# Nanobody design against a BrnT family toxin

The target is a bacterial BrnT family toxin.

Target sequence: MIPGFEWNEEKARTNLKKHGVSFTEAATVFDDPYSLIMDDPKHSFGEARFIILGYSAVNRLLLVVHCDRGATILIVSARGATPFERRYYERGF

Starting nanobody, numbered sequentially rather than by an antibody scheme: QVQLVESGGGLVQAGGSLRLSCAASGYTSGIYQMGWFRQAPGKEREGVAAMIYRINLPLYADSVKGRFTISRDKGKNTVYLQMDSLKPEDTATYYCAAVYVDEDYELKLQWGQGTQVTVSS

Structure prediction before any mutation:
Amino acid sequence: MIPGFEWNEEKARTNLKKHGVSFTEAATVFDDPYSLIMDDPKHSFGEARFIILGYSAVNRLLLVVHCDRGATILIVSARGATPFERRYYERGF
Amino acid sequence: QVQLVESGGGLVQAGGSLRLSCAASGYTSGIYQMGWFRQAPGKEREGVAAMIYRINLPLYADSVKGRFTISRDKGKNTVYLQMDSLKPEDTATYYCAAVYVDEDYELKLQWGQGTQVTVSS
Repeated sequence: MIPGFEWNEEKARTNLKKHGVSFTEAATVFDDPYSLIMDDPKHSFGEARFIILGYSAVNRLLLVVHCDRGATILIVSARGATPFERRYYERGF
Repeated sequence: QVQLVESGGGLVQAGGSLRLSCAASGYTSGIYQMGWFRQAPGKEREGVAAMIYRINLPLYADSVKGRFTISRDKGKNTVYLQMDSLKPEDTATYYCAAVYVDEDYELKLQWGQGTQVTVSS
């Protein structure tokens, strides 16, 4: 576990198999000073969910779904960015 | 499916004003950004103004700062562009655009069909 983050270990394992992204790497996205944080109220079933789009410590552009737990951030899923998401991150609108 | 509807374009003399509006339908949550682009004949499409919804932050191109004002309706996915002190070089087709998050957590871009603004000298 990385300080400040939590996740379900089974979900981390299936996410790694499906998307090739560990939740350990996903947590490093939160250190990208240029990351974009987006609310997702339509998908916020029960607990508020957010999306962060940013570079990991190993220079991959990732989209990470997470919940704010106050003292920690719950990582729900992580994947590589789509071509549009990369263009948006790099150039904006 | 998501649709953007622009209105408020037209013909105006230099120094005049117009107010554009853009209403979003089919997606009332998950919008990250809405804004305005313009394209004059023979020119590339350029950004004019945008609103970052999460922090209610307006952004402007240098060419329109001080003359144009973007605003939004509270609780609605509608943005407005108040255009004052219009110049002939503002003549263009104005397009509304929105960046939103879809059901699969993907960012998408939607364009309106455009509204013509013509500023005569």

All structures and outcomes here are computed predictions, and none has been tested by experiment.

## CDR3 against the target's helix and chain end

If we introduce L107F into the nanobody's CDR3, the prediction is tighter binding. Leu107 lies against Met38 on a target strand and against Phe84, Glu85 and Tyr88 on a target helix. Phe107 keeps those helix contacts and a backbone hydrogen bond with Glu85, but trades Met38 for the strand residues Leu53 and Leu63. Elsewhere, the binder's Glu103 stops resting against the target's Lys42. The larger ring probably fills the hydrophobic space between helix and strands more completely. This mutant becomes the template, the design on which further substitutions are made.

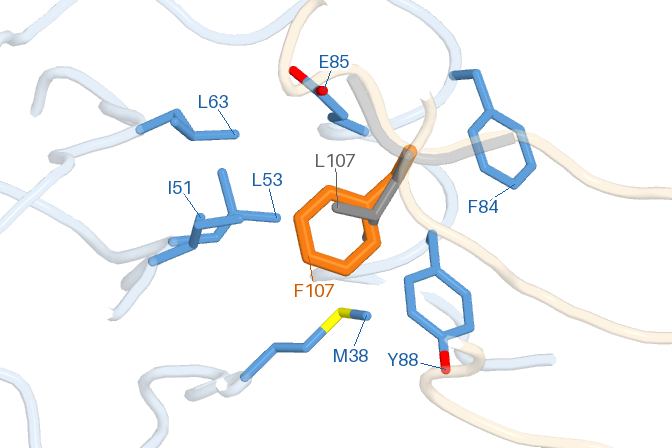
L107F, with the old side chain in gray, the new one in orange, and target residues including Leu53, Leu63, Phe84 and Tyr88 in blue. In every panel, a dashed line is a polar contact in that particular model; the text follows the consensus of the predictions, so the two can differ.

L109E, also in CDR3, is predicted to make the binder far less potent than the template. Leu109 sits against the target's Phe84 and Phe93, the last residue of the target sequence. With glutamate here, the model cannot place the nanobody reliably. A likely reason is that a carboxylate pays heavily for giving up water beside aromatic rings that offer it no polar partner. The template keeps Leu109.

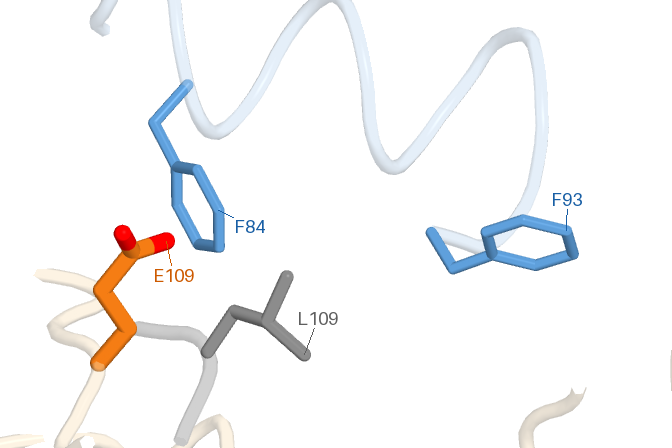
L109E beside the target's Phe84 and Phe93.

If L109P is engineered in instead, the target is expected to find the nanobody a tighter partner. Proline retains leucine's contacts with Phe84 and Phe93 while the surrounding binder residues adjust. Gln33 now leans on the target's Tyr88, Val99 reaches Phe84 and Trp111 reaches Phe93, whereas Ala50 loses Phe93 and Phe107 loses Tyr88. Proline's compact, nonpolar ring suits aromatic neighbours, and it may also steady the loop by restricting the backbone. Pro109 joins the template.

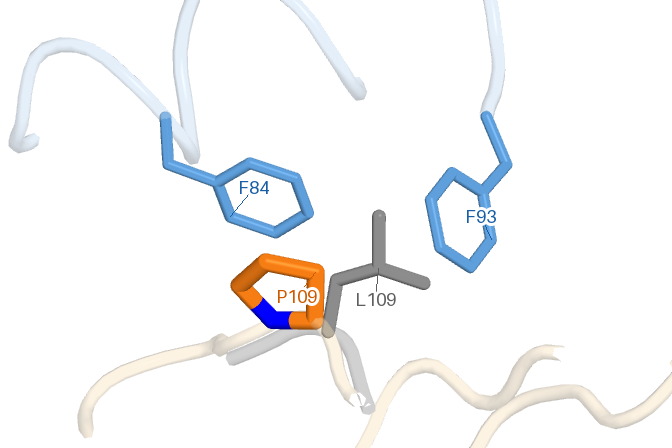
L109P with the target's Phe84 and Phe93.

## CDR1 and the surface around the target's Met38

For M34A in CDR1, the predicted call is enhanced binding. Neither Met34 nor Ala34 makes a lasting contact with the target, so the contacts do not explain the gain. This position usually faces into a nanobody's core, and a smaller side chain might let the neighbouring loops settle differently. Ala34 is carried forward.

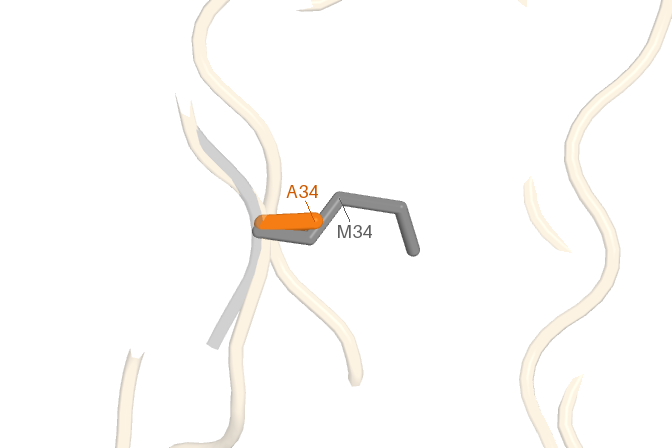
M34A, with no target residue close enough to be drawn.

With G30S, also in CDR1, predicted binding holds about steady. Gly30 only grazes the target's Met38, while Ser30 rests against Pro41. A small polar side chain seems to fit here without adding anything useful, and the template retains Gly30.

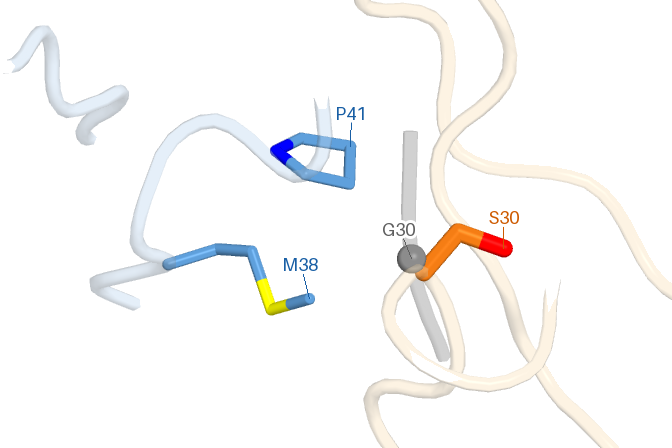
G30S near the target's Met38 and Pro41.

V101S in CDR3 is expected to leave the binder much less potent. Val101 nestles against Met38 and Ile51 on the target's strands, but Ser101 holds no consistent contact. The binder's Tyr32 also loses the target's Leu36, and Tyr105 no longer lies against Asp40. New contacts, from the binder's Tyr27 to Lys42, Gln33 to Phe93 and Phe107 to Met38, do not compensate. Serine is probably too small and too polar to cover the greasy patch that valine's branched side chain fits. Val101 stays.

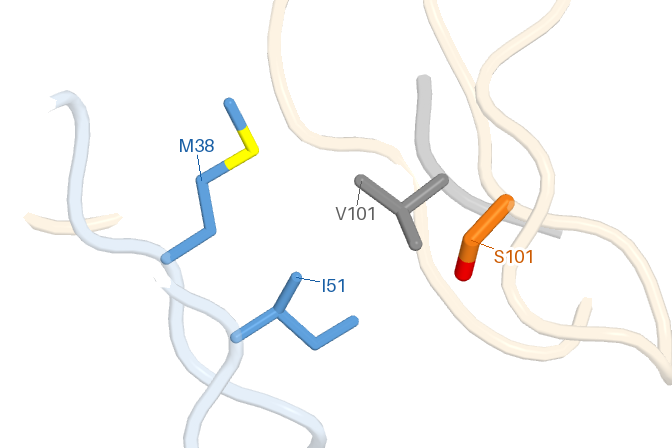
V101S with the target's Met38 and Ile51.

## Around the target's Tyr88 and Phe93

If A98W is built into the base of CDR3, the model expects a far looser partner for the target. Ala98 only brushes the target's Phe93, and Trp98 does no more, so direct contacts do not account for the drop. The binder's Ala97 and Val99 both face the target, which suggests that the side chain between them points into the nanobody itself, where there may be little spare room. The substitution is not kept.

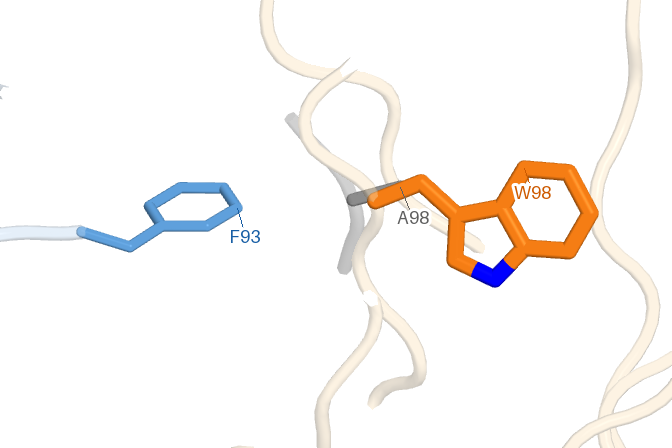
A98W near the target's Phe93.

Next is V99L in CDR3, and the prediction is sharply reduced binding. Val99 fits among the target's Phe84, Tyr88 and Phe93, whereas the leucine mutant has no dependable modelled arrangement on the target. Both residues are hydrophobic, so shape is the likelier cause. Leucine is longer and branches farther from the backbone, and it may crowd rings that fit closely around valine. The template keeps Val99.

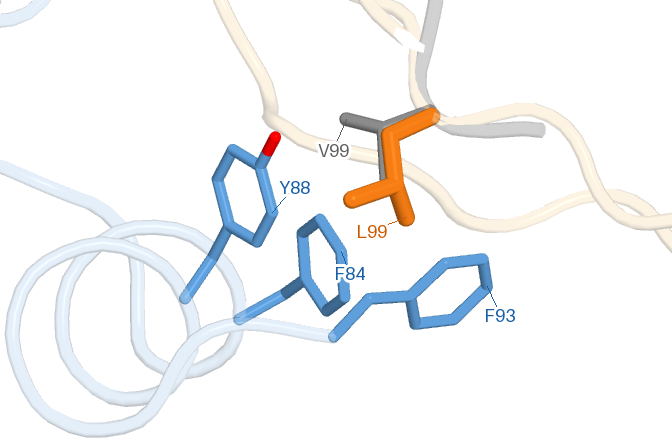
V99L laid onto the earlier design's pose, with the target's Phe84, Tyr88 and Phe93.

Introducing Q33E into CDR1 gives tighter predicted binding. Gln33 hydrogen-bonds to the target's Tyr88 and also lies against it. Glu33 keeps the hydrogen bond without the close packing. The two side chains have nearly the same reach, and a charged carboxylate may accept the bond from a tyrosine hydroxyl more strongly than an amide does. Glu33 enters the template.

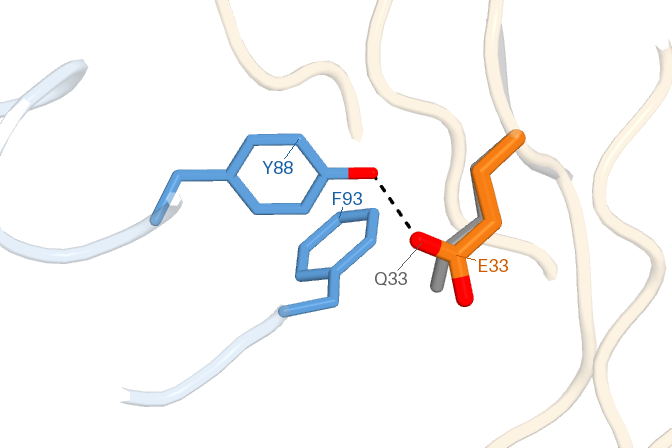
Q33E with the target's Tyr88 and Phe93.

## The CDR3 tyrosine site and the loops beside it

Y105G in CDR3 is predicted to cut the binder's potency severely. In the template, Tyr105 hydrogen-bonds to the target's loop residue Asp40, sits against Asp40, Ile51 and Val65, and forms a backbone hydrogen bond with Arg79. No trustworthy complex emerges for the glycine mutant. Glycine removes both ring and hydroxyl, which presumably empties the site and may also make the loop floppier. Tyr105 remains.

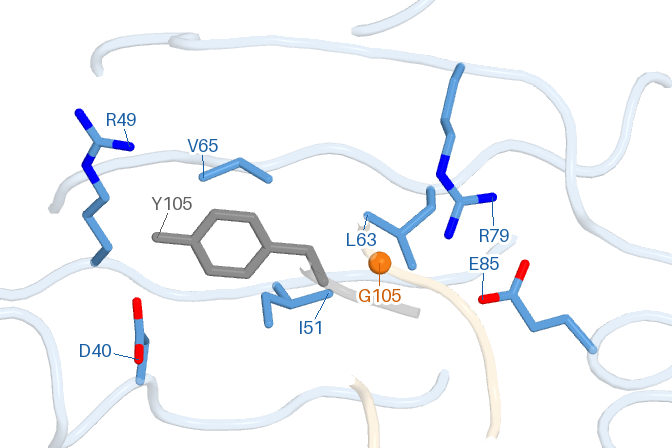
Y105G laid onto the earlier design's pose, with target residues including Asp40, Ile51, Val65 and Arg79.

With E33N engineered into CDR1, the nanobody is expected to be a much looser partner. Glu33 supplies a hydrogen bond to the target's Tyr88, and with Asn33 the model is unsure how the proteins meet. Asparagine can form hydrogen bonds, but it is a carbon shorter than glutamate or glutamine. Since uncharged Gln33 also makes the bond, lost reach is a better explanation than lost charge alone. Glu33 stays.

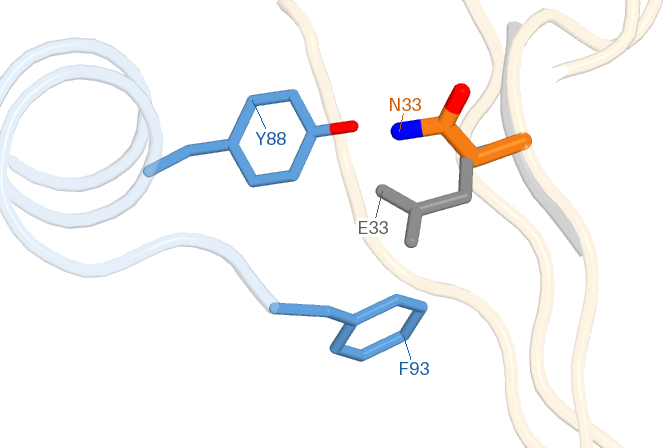
E33N laid onto the earlier design's pose, with the target's Tyr88 and Phe93.

For A98T at the base of CDR3, the computed call is greatly reduced binding. Like alanine, threonine only skims the target's Phe93, but other contacts shift. The binder's Tyr32 gains a hydrogen bond to the backbone of the target's Asp39 while losing Leu36 and Tyr88. The binder's Glu33 settles against Tyr88 and Phe93, and Pro109 loses Phe93. Together with the tryptophan mutant, this suggests that even modest extra bulk at position 98 disturbs how the loops sit. Ala98 is retained.

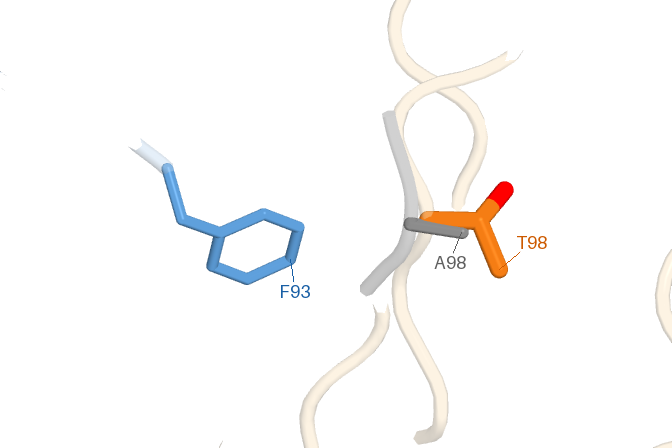
A98T near the target's Phe93.

If we put G30L into CDR1, predicted binding stays about level. Where Gly30 hardly meets the target's Met38, Leu30 lies against both Met38 and Asp40, and the binder's Glu33 picks up Phe93. As with serine, added contact brings no clear benefit, perhaps because this position sits at the exposed rim of the interface. The template keeps Gly30.

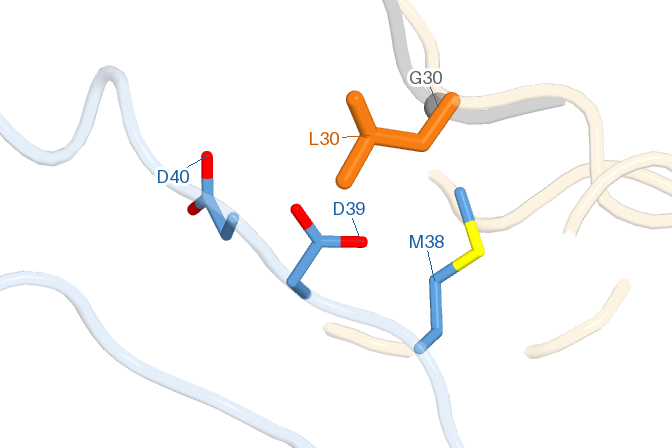
G30L with the target's Met38, Asp39 and Asp40.

E33L in CDR1 is modelled as making the binder far less potent. Leucine's side chain cannot replace the hydrogen bond from Glu33 to the target's Tyr88, and the mutant has no reliable predicted placement. Despite the aromatic surroundings, the position appears to need a polar group that reaches the tyrosine. Glu33 is kept.

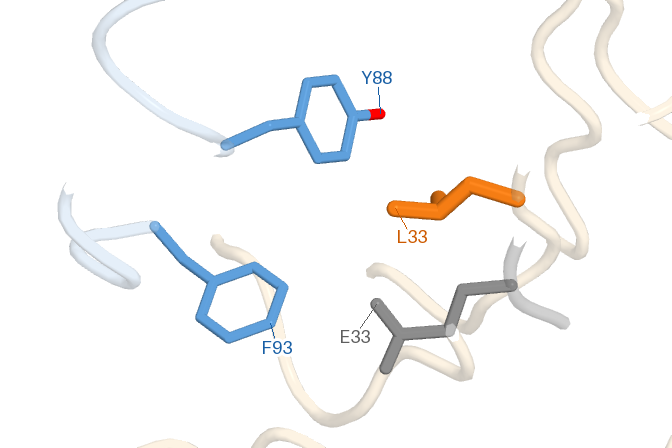
E33L with the target's Tyr88 and Phe93.

If Y105Q is engineered into CDR3, the target is predicted to find it a far looser partner. Tyr105 combines a hydrogen bond to the target's Asp40 with nonpolar contact against Ile51 and Val65, while the glutamine mutant yields no convincing complex. Glutamine offers hydrogen bonding but lacks a broad, rigid ring. With the glycine result, this suggests that the site needs tyrosine's bulk and shape, although neither mutant isolates the role of the hydroxyl. Tyr105 stays.

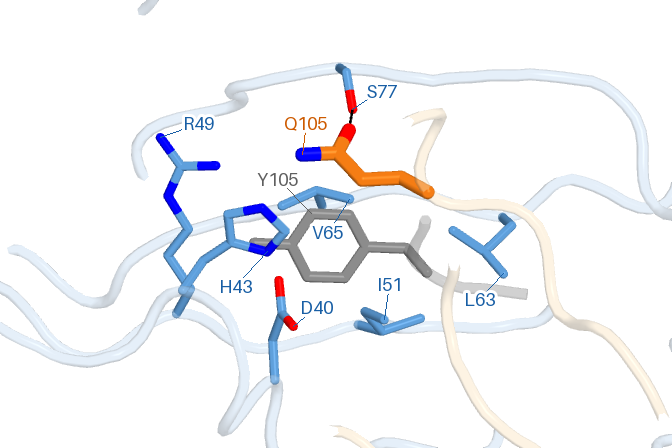
Y105Q with target residues including Asp40, Arg49, Ile51 and Val65.

V99L, now on the template carrying Glu33, is again predicted to reduce binding sharply. Val99 still touches the target's Phe84, Tyr88 and Phe93, and the leucine mutant again cannot be positioned with any certainty. The nearby change at position 33 does not appear to make room for it, so Val99 remains.

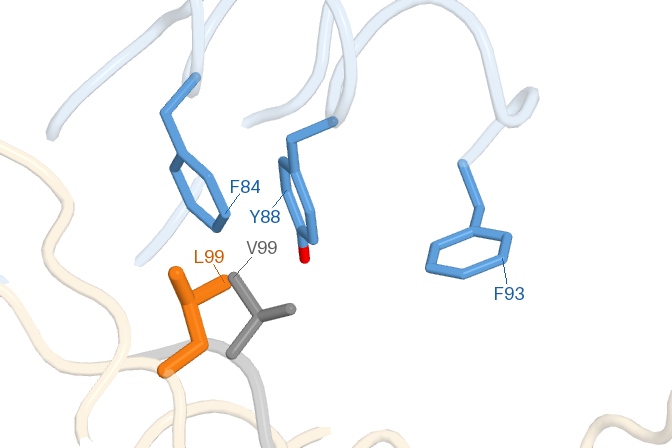
V99L with the target's Phe84, Tyr88 and Phe93.

## What the target wants from a binder

The best design carries Q33E, M34A, L107F and L109P. It is predicted to bind far better than the starting nanobody, and its interface is modelled with confidence.

Best design: QVQLVESGGGLVQAGGSLRLSCAASGYTSGIYEAGWFRQAPGKEREGVAAMIYRINLPLYADSVKGRFTISRDKGKNTVYLQMDSLKPEDTATYYCAAVYVDEDYEFKPQWGQGTQVTVSS

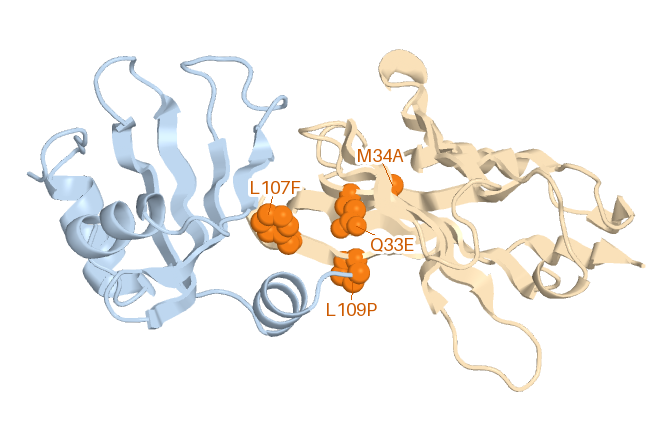
The whole final complex, with the target in pale blue, the binder in pale orange, and side chains that differ from the start as orange spheres.

The predictions favor a closely fitted, mostly hydrophobic CDR3. Phenylalanine at binder position 107 bridges the target's helix and its strand residues Ile51, Leu53 and Leu63. Compact nonpolar residues do the finer fitting: Val99 among the target's Phe84, Tyr88 and Phe93, Val101 against Met38 and Ile51, and Pro109 against Phe84 and Phe93. The binder's Phe37, Ala97 and Trp111 also cover Phe93, though they were not varied.

The favored polar contacts come from the binder's Tyr105, which bonds to the target's Asp40 while covering Ile51 and Val65, and from position 33, where glutamate is the best partner tried for the target's Tyr88. The binder's Tyr32, against Leu36, Met38 and Tyr88, and Arg54, in a salt bridge with Asp39, are further untested contacts. Alanine is favored at binder positions 34 and 98 despite little or no target contact, while position 30 accepts glycine, serine or leucine about equally.

The predictions argue against a negative charge at binder position 109, a small polar residue at 101, extra bulk at 98 or 99, losing the aromatic side chain at 105, and a short or nonpolar side chain at 33.